# Side-chain substitutions in a nanobody designed against a Lysinibacillus polyketide cyclase

The target is a polyketide cyclase from Lysinibacillus, possibly a single domain of it: MSGKLPDIVKTITLNAPIEKVWDTVATAEKIASWFMPNDFQPIEGHEFTIQSPFGPSPCKVERVDAPHFLRFAWDEDGWFVTFELKEVGEQTEFTLTHGGWKEASHIIPKANAATEAIRTKMDGGWTMIIHHKLKEIAEA

The starting binder is a nanobody (VHH): QLQLVESGGGLVQAGGSMRLSCAASRNTHTDAVGWHRQAPGKQRELVAKIDSGGTDYADSVKGRFTISRDNTKNTVYLQMNSLKVEDTAVYYCAAYYLIYHQDYWGQGTQVTVSS

Predicted structure:
């Protein structure tokens, strides 16, 4: 298929109550500790910046339904990220989606690299972040 | 893109000390940062690393080298004491980002230890 690449989807069960997990993924200081520096606020329409090694990434909060759901646009090439939280007993099921990927050969202007190359790296990177840094912080 | 620039290398007599610096071009979170070295005819080897779990050193430099980081200056340091001729190498700074599953490398700085 020469169409758009599929969403990255990562699901993990975290040994923490939903309010703790929400704080971990919807607070600028906590996000900075597992992801990248930012000035995020969980307010629909809030524009913020993620400081990446490729330069600052403009973002916009598109939807917030605390403590269950958050969506933001990332950069200006169509990307979005969602966080979805569900209570499972005393634990929280956390699902991250990173979508809006274009065709494999599309050159992402900021990275000057093909979409497939960047998506492949970020697919592995999201797994490492979620199972390492995010889990450690959420369960601390 | 993030660029790393090493400085502080040069010629030093055995038993001496030297401090290397690695300046990053922008203020970003790095998941790990470290120093590697490559002596003539040898493979590049890890010398020292710092991450969220602390510091780690190659056995050959433990007790003599110290890695540190100043996030306010986007700079990483390698303090090298009790230098030996065997420490002669090109020293490279490297930073690793989990989200991109990617290392970023400097161009290297020569350290030469004379007897």

The site has a loop side and a helical side. Target loops present Phe35, Met36 and Pro37 next to Pro53 and Phe54, while the target's helices contribute the nonpolar Met122, Trp126, Met128 and Ile129, along with Lys121 and Lys133. The nanobody's third complementarity-determining region, CDR3, spans both sides, and CDR1 lies mainly along the loops. Residues are numbered sequentially along each chain, without an antibody numbering scheme.

Every structure and effect described here is predicted, and none comes from a binding measurement. Each mutant is built from, and compared with, the best design so far, called the template.

## CDR2 and the edge of the site

S52P, in CDR2, is computed to be unfavorable. The binder's Ser52 has no lasting contact with the target, and the mutant cannot be placed reliably, so contacts do not explain the result. Proline restricts the backbone and removes an amide hydrogen, which may disturb the shape of the loop.

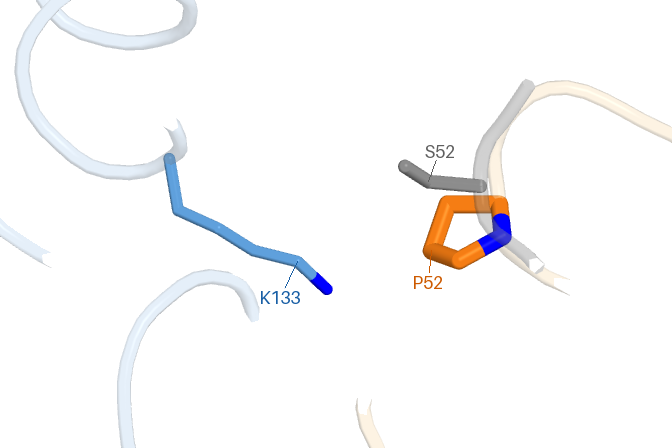
S52P is overlaid on the template's pose near target Lys133, with the old side chain gray, the new one orange and the target blue. Dashes in these pictures mark polar contacts in a single prediction; the text follows the consensus of the predictions, so the two can differ.

S52E is computed to be neutral. The glutamate reaches target Lys133 and forms a salt bridge that serine could not. An exposed ion pair often recovers little more than the cost of taking water from its charges, which may be why this one brings no advantage. The template keeps serine.

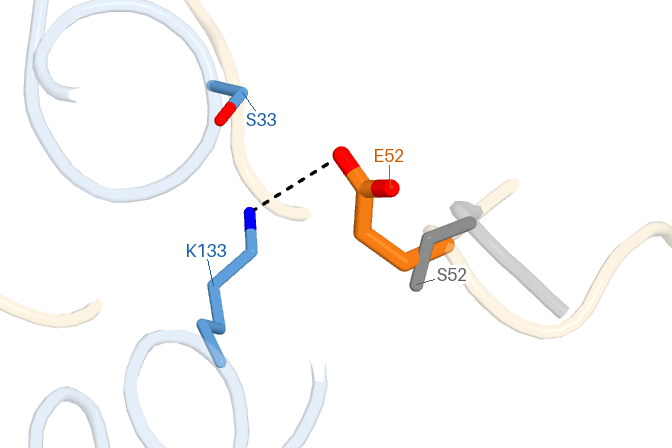
S52E is shown with target Ser33 and Lys133.

## CDR3 across the loops and helices

The double mutant L98F/I99W is computed to be strongly unfavorable. In the template, Leu98 lies against target Met128, Ile129 and Lys133, and Ile99 sits among target Phe35, Met122, Trp126 and Ile129. With both enlarged to aromatic residues, no dependable binding geometry emerges. Crowding is a plausible cause, although it cannot be assigned to either mutation alone.

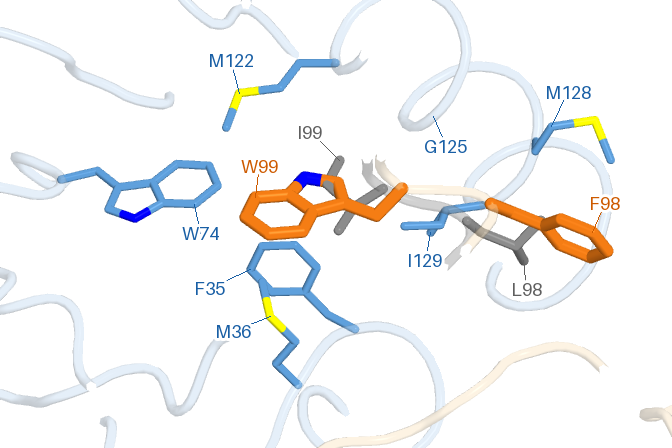
L98F/I99W is shown among target Phe35, Met36, Trp74, Met122, Gly125, Met128 and Ile129.

Y97I makes essentially no computed difference. Isoleucine retains the tyrosine's contact with target Pro53, and the binder's Thr28 gains both a contact with that proline and a hydrogen bond to the backbone of target Gln51. In this template a smaller nonpolar residue appears adequate, perhaps helped by the adjustment in CDR1. The mutation is not carried forward.

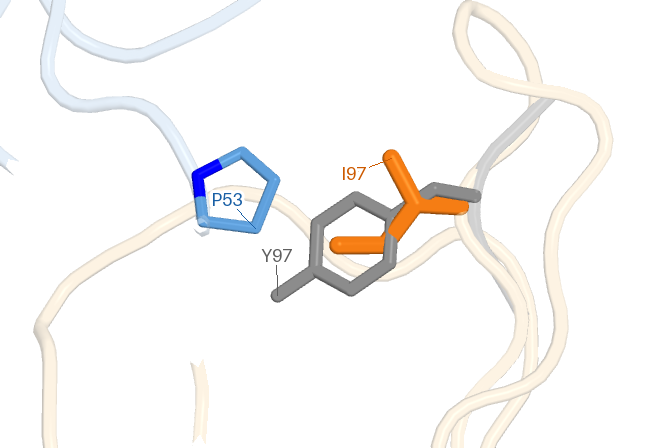
Y97I is shown beside target Pro53.

H101Q is computed to be favorable. The binder's His101 rests against target Lys121, whereas glutamine hydrogen-bonds to the backbone of that lysine and lies against target Gly124. Glycine leaves the main chain of a helix accessible, and a slender, flexible amide probably fits such a surface better than an imidazole ring. This mutant becomes the template.

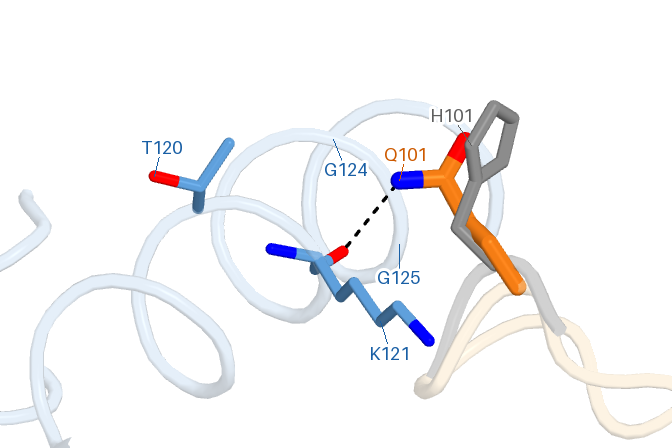
H101Q is shown with target Thr120, Lys121, Gly124 and Gly125.

## CDR1 and the flanks of CDR3

For H29G, in CDR1, the computed effect is neutral. The binder's His29 leans on target Pro37, and glycine only grazes target Phe35 and Pro37. Either the ring contributes little or added backbone freedom offsets its loss. The template is unchanged.

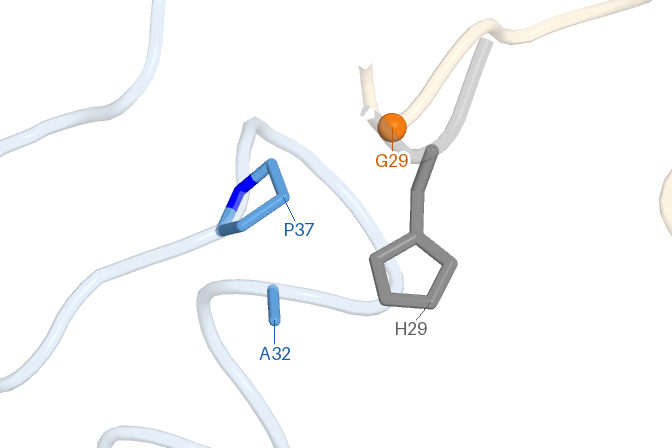
H29G is shown near target Ala32 and Pro37.

Together, D31N/Y104F are computed to be favorable. The binder's Asp31 gives up a salt bridge with target Lys133, and the asparagine lightly brushes target Phe35, Met36 and Pro37. At the end of CDR3, Phe104 keeps the tyrosine's contact with target Pro53 and adds target Phe54. Elsewhere, binder Asn27 meets target Pro37, binder Thr30 contacts target Ala32 and hydrogen-bonds to its backbone, and binder Leu98 loses touch with target Lys133.

Removing the charge may let CDR1 settle along the target, while removing the hydroxyl may suit the nonpolar proline and phenylalanine. The two effects are not separated, and both mutations enter the template.

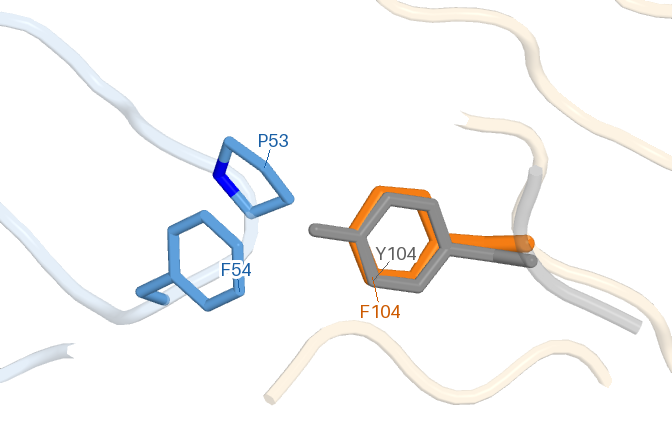
Y104F is shown against target Pro53 and Phe54.

Y97R is computed to be strongly unfavorable. The binder's Tyr97 now touches target Met36 as well as Pro53, and the arginine mutant has no reliably modelled position on the target. A likely reason is that these nonpolar neighbors offer nothing to compensate for burying a charge.

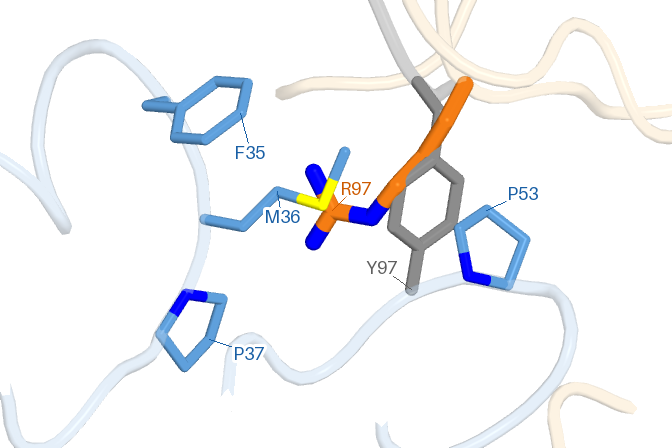
Y97R is shown with target Phe35, Met36, Pro37 and Pro53.

With L98F/F104H, the computed effect is strongly unfavorable. Binder Phe98 keeps the leucine's contacts with target Met128 and Ile129 and adds target Lys133, but binder His104 loses target Phe54 and scarcely reaches Pro53. A polar ring at 104 seems poorly matched to that patch. L98F may share the responsibility, since it also appears in the earlier unfavorable pair.

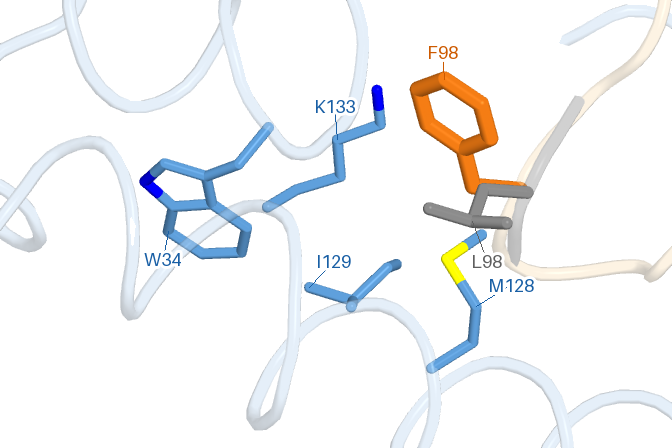
L98F is shown with target Trp34, Met128, Ile129 and Lys133.

The CDR1 pair R26T/H29G is computed to be favorable. The binder's Arg26 lies over target Pro53 and Gly55, whereas the shorter threonine hydrogen-bonds to target Gln51. Binder position 29 has only a glancing contact with target Pro37, before and after. Some interactions disappear: the packing of binder Thr30 against target Ala32, that of binder Ser52 against target Ser33, and a salt bridge from binder Asp51 to target Lys133.

H29G alone is neutral in an earlier template, which points toward the threonine, although a more flexible loop could help it reach its partner. Both mutations are carried forward.

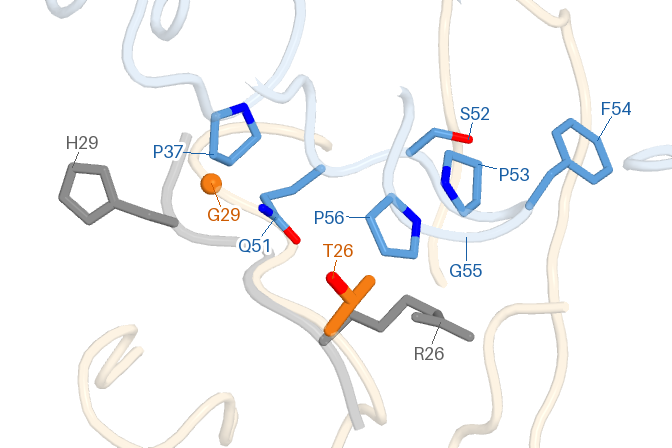
R26T/H29G is shown with target Pro37 and the stretch from Gln51 to Pro56.

T28F/F104Y is computed to be unfavorable. Binder Phe28, like the threonine it replaces, only skims target Pro37, so its large ring finds little to cover. Restoring tyrosine at 104 keeps target Pro53 but forfeits Phe54. This agrees with a preference for phenylalanine at 104, though neither direction of the exchange is tested alone.

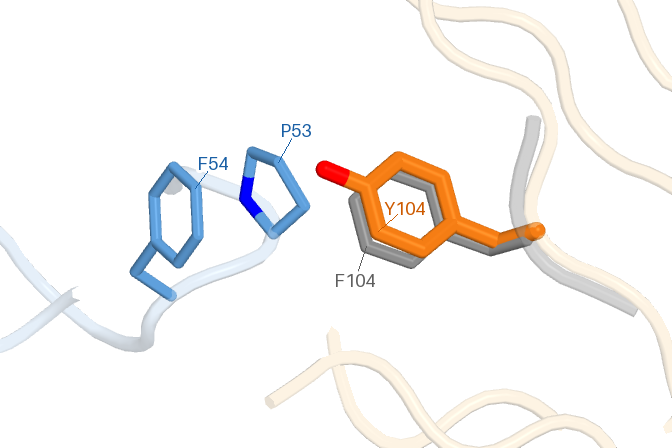
F104Y is shown beside target Pro53 and Phe54.

## The nonpolar center around target Phe35 and Met36

The computed effect of N31D/I99M is unfavorable. In the current template, Asn31 hydrogen-bonds to the backbone of target Phe35, and aspartate trades this for the salt bridge with target Lys133. CDR1 also loses its links from Thr26 to target Gln51, from Asn27 to target Pro37 and from Thr30 to the backbone of target Ala32, while its Thr28 picks up target Gln51 and Ser52. Binder Met99 retains the isoleucine's partners and adds target Gly125.

The charge may draw CDR1 away from a better arrangement, but a cost from the more flexible methionine cannot be excluded.

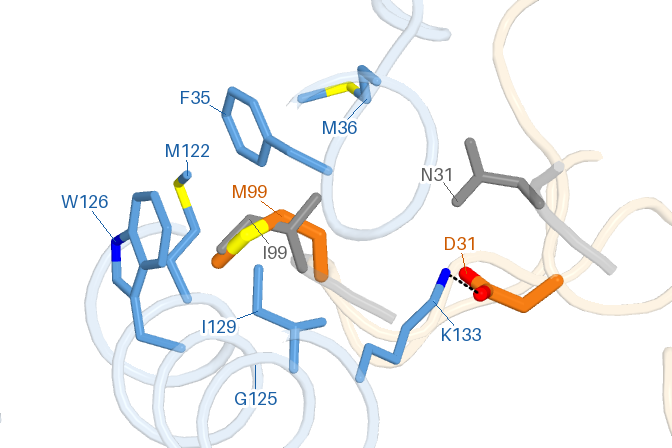
N31D/I99M is shown with target Phe35, Met36, Met122, Gly125, Trp126, Ile129 and Lys133.

Y97I, made in the current template, is computed to be strongly unfavorable. Tyrosine spans target Met36 and Pro53, while isoleucine holds only the proline. Binder Thr30 and Asn31 lose their hydrogen bonds to the backbone of target Ala32 and Phe35, although binder Ile99 gains target Gly125.

The same mutation is neutral in the starting design, which lacks both the tyrosine's contact with target Met36 and those hydrogen bonds. The ring therefore seems to support the newer arrangement of CDR1. Tolerance of a mutation in one template does not guarantee tolerance in another.

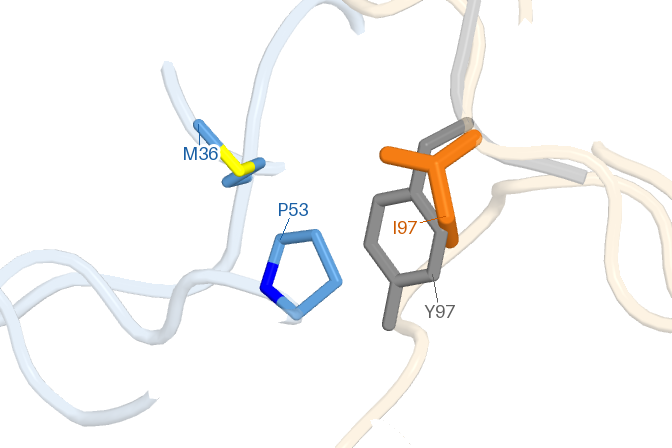
Y97I is shown with target Met36 and Pro53.

I99L is computed to leave the design about level with the template. Leucine contacts the same target residues: Phe35, Met122, Trp126 and Ile129. Binder Gln102 gains target Phe54, while binder Gln101 loses target Gly124 and Gly125 and binder Thr30 loses its bond to target Ala32. The pocket appears to accept either branching pattern at this size, and the template keeps isoleucine.

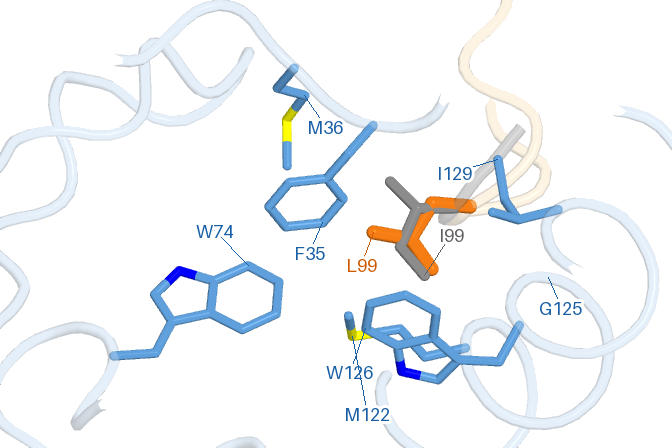
I99L is shown among target Phe35, Met36, Trp74, Met122, Gly125, Trp126 and Ile129.

## The helix face around target Lys121 and Gly124

Q101Y/Q102E is computed to be unfavorable. The template's Gln101 bonds to the backbone of target Lys121 and covers target Gly124 and Gly125; tyrosine lacks that bond and lies against target Gly124 and Met128. Binder Gln102, only marginally in contact with target Phe54 and Lys121, becomes a glutamate that forms a salt bridge with the lysine. Binder Thr26 also loses its bond to target Gln51. The new ion pair apparently fails to repay the lost hydrogen bonds.

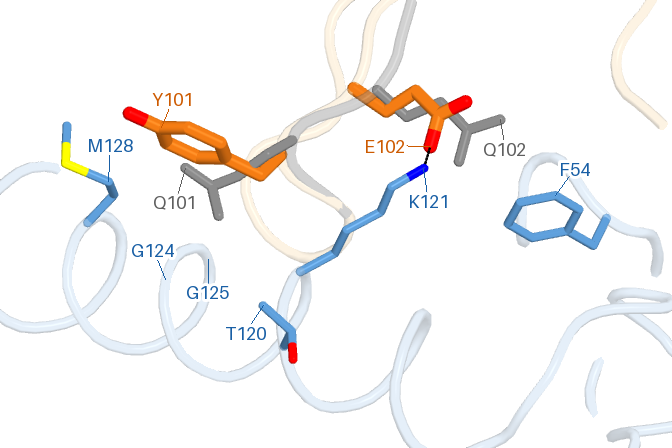
Q101Y/Q102E is shown with target Phe54, Thr120, Lys121, Gly124, Gly125 and Met128.

For L98H/Q101G, the computed result is unfavorable. Binder His98 keeps target Ile129 but loses the leucine's contacts with target Met128 and Lys133, and binder Gly101 makes no persistent contact. Both mutations reduce coverage of the helical side, so either or both could account for the decline.

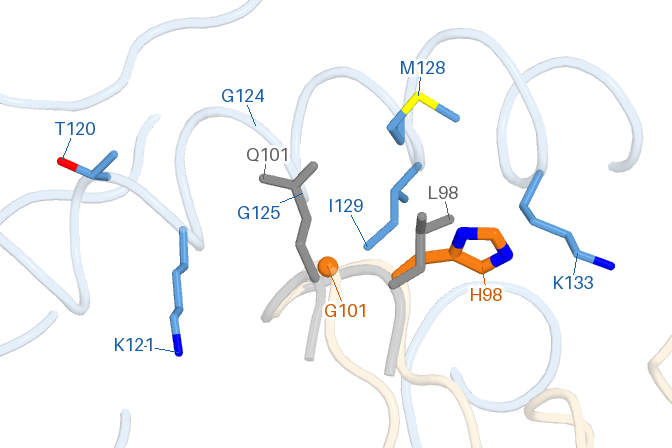
L98H/Q101G is shown with target Thr120, Lys121, Gly124, Gly125, Met128, Ile129 and Lys133.

Y97W/Q101P is computed to be strongly unfavorable. Tryptophan still meets target Met36 and Pro53. Proline touches target Lys121 but loses the backbone hydrogen bond and the contacts with target Gly124 and Gly125. Binder Ile99 gains target Gly125, and binder Thr26 loses its bond to target Gln51. Proline cannot donate a hydrogen bond and may distort CDR3, though the larger ring at 97 could also impose strain.

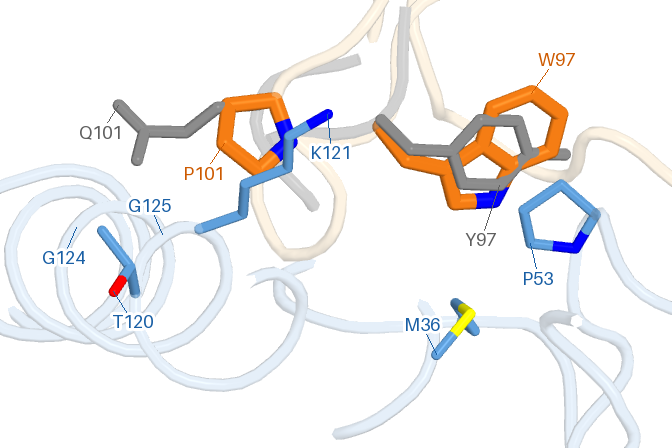
Y97W/Q101P is shown with target Met36, Pro53, Thr120, Lys121, Gly124 and Gly125.

## The interface as a whole

The best design of the series carries R26T/H29G/D31N/H101Q/Y104F. It is computed to be far more favorable than the starting design, and its interface is predicted with confidence.

Its sequence is: QLQLVESGGGLVQAGGSMRLSCAASTNTGTNAVGWHRQAPGKQRELVAKIDSGGTDYADSVKGRFTISRDNTKNTVYLQMNSLKVEDTAVYYCAAYYLIYQQDFWGQGTQVTVSS

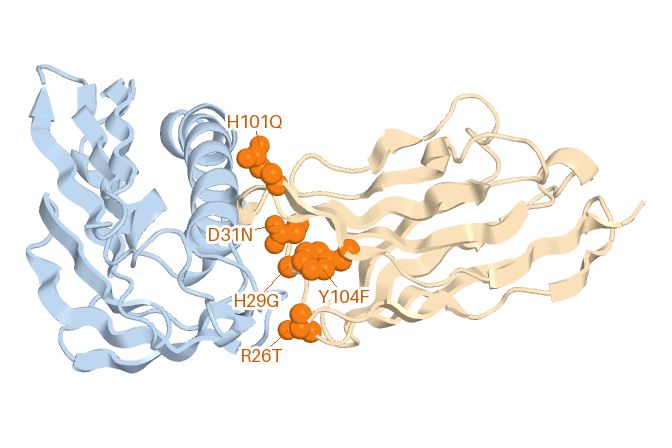
The whole final complex is shown with the target pale blue, the binder pale orange and the side chains that differ from the start as orange spheres.

The predictions favor a nonpolar CDR3 center of well-matched size. Binder Tyr97 covers target Met36 and Pro53, and binder Leu98 lies on target Met128 and Ile129. Isoleucine or leucine at 99 fills the pocket lined by target Phe35, Met122, Trp126 and Ile129, and phenylalanine appears to suit 104, against target Pro53 and Phe54. Binder Tyr100 bridges the target's loops and Met122, and binder Leu2 shares a main-chain hydrogen bond with target Pro53, but neither is varied here.

Around that center, the predictions favor uncharged hydrogen-bonding side chains. Binder Gln101 reaches the backbone of target Lys121, binder Thr30 and Asn31 reach the backbone of target Ala32, Ser33 and Phe35, and binder Thr26 pairs with target Gln51. No mutant that adds a salt bridge to target Lys121 or Lys133 improves on its template.

The predictions argue against proline at binder position 52, arginine at 97 and, once CDR1 is bonded to the target backbone, isoleucine at 97. On the less certain evidence of paired mutations, they also discourage aromatic bulk at 98 and 99, histidine at 98 or 104, and tyrosine, glycine or proline at 101.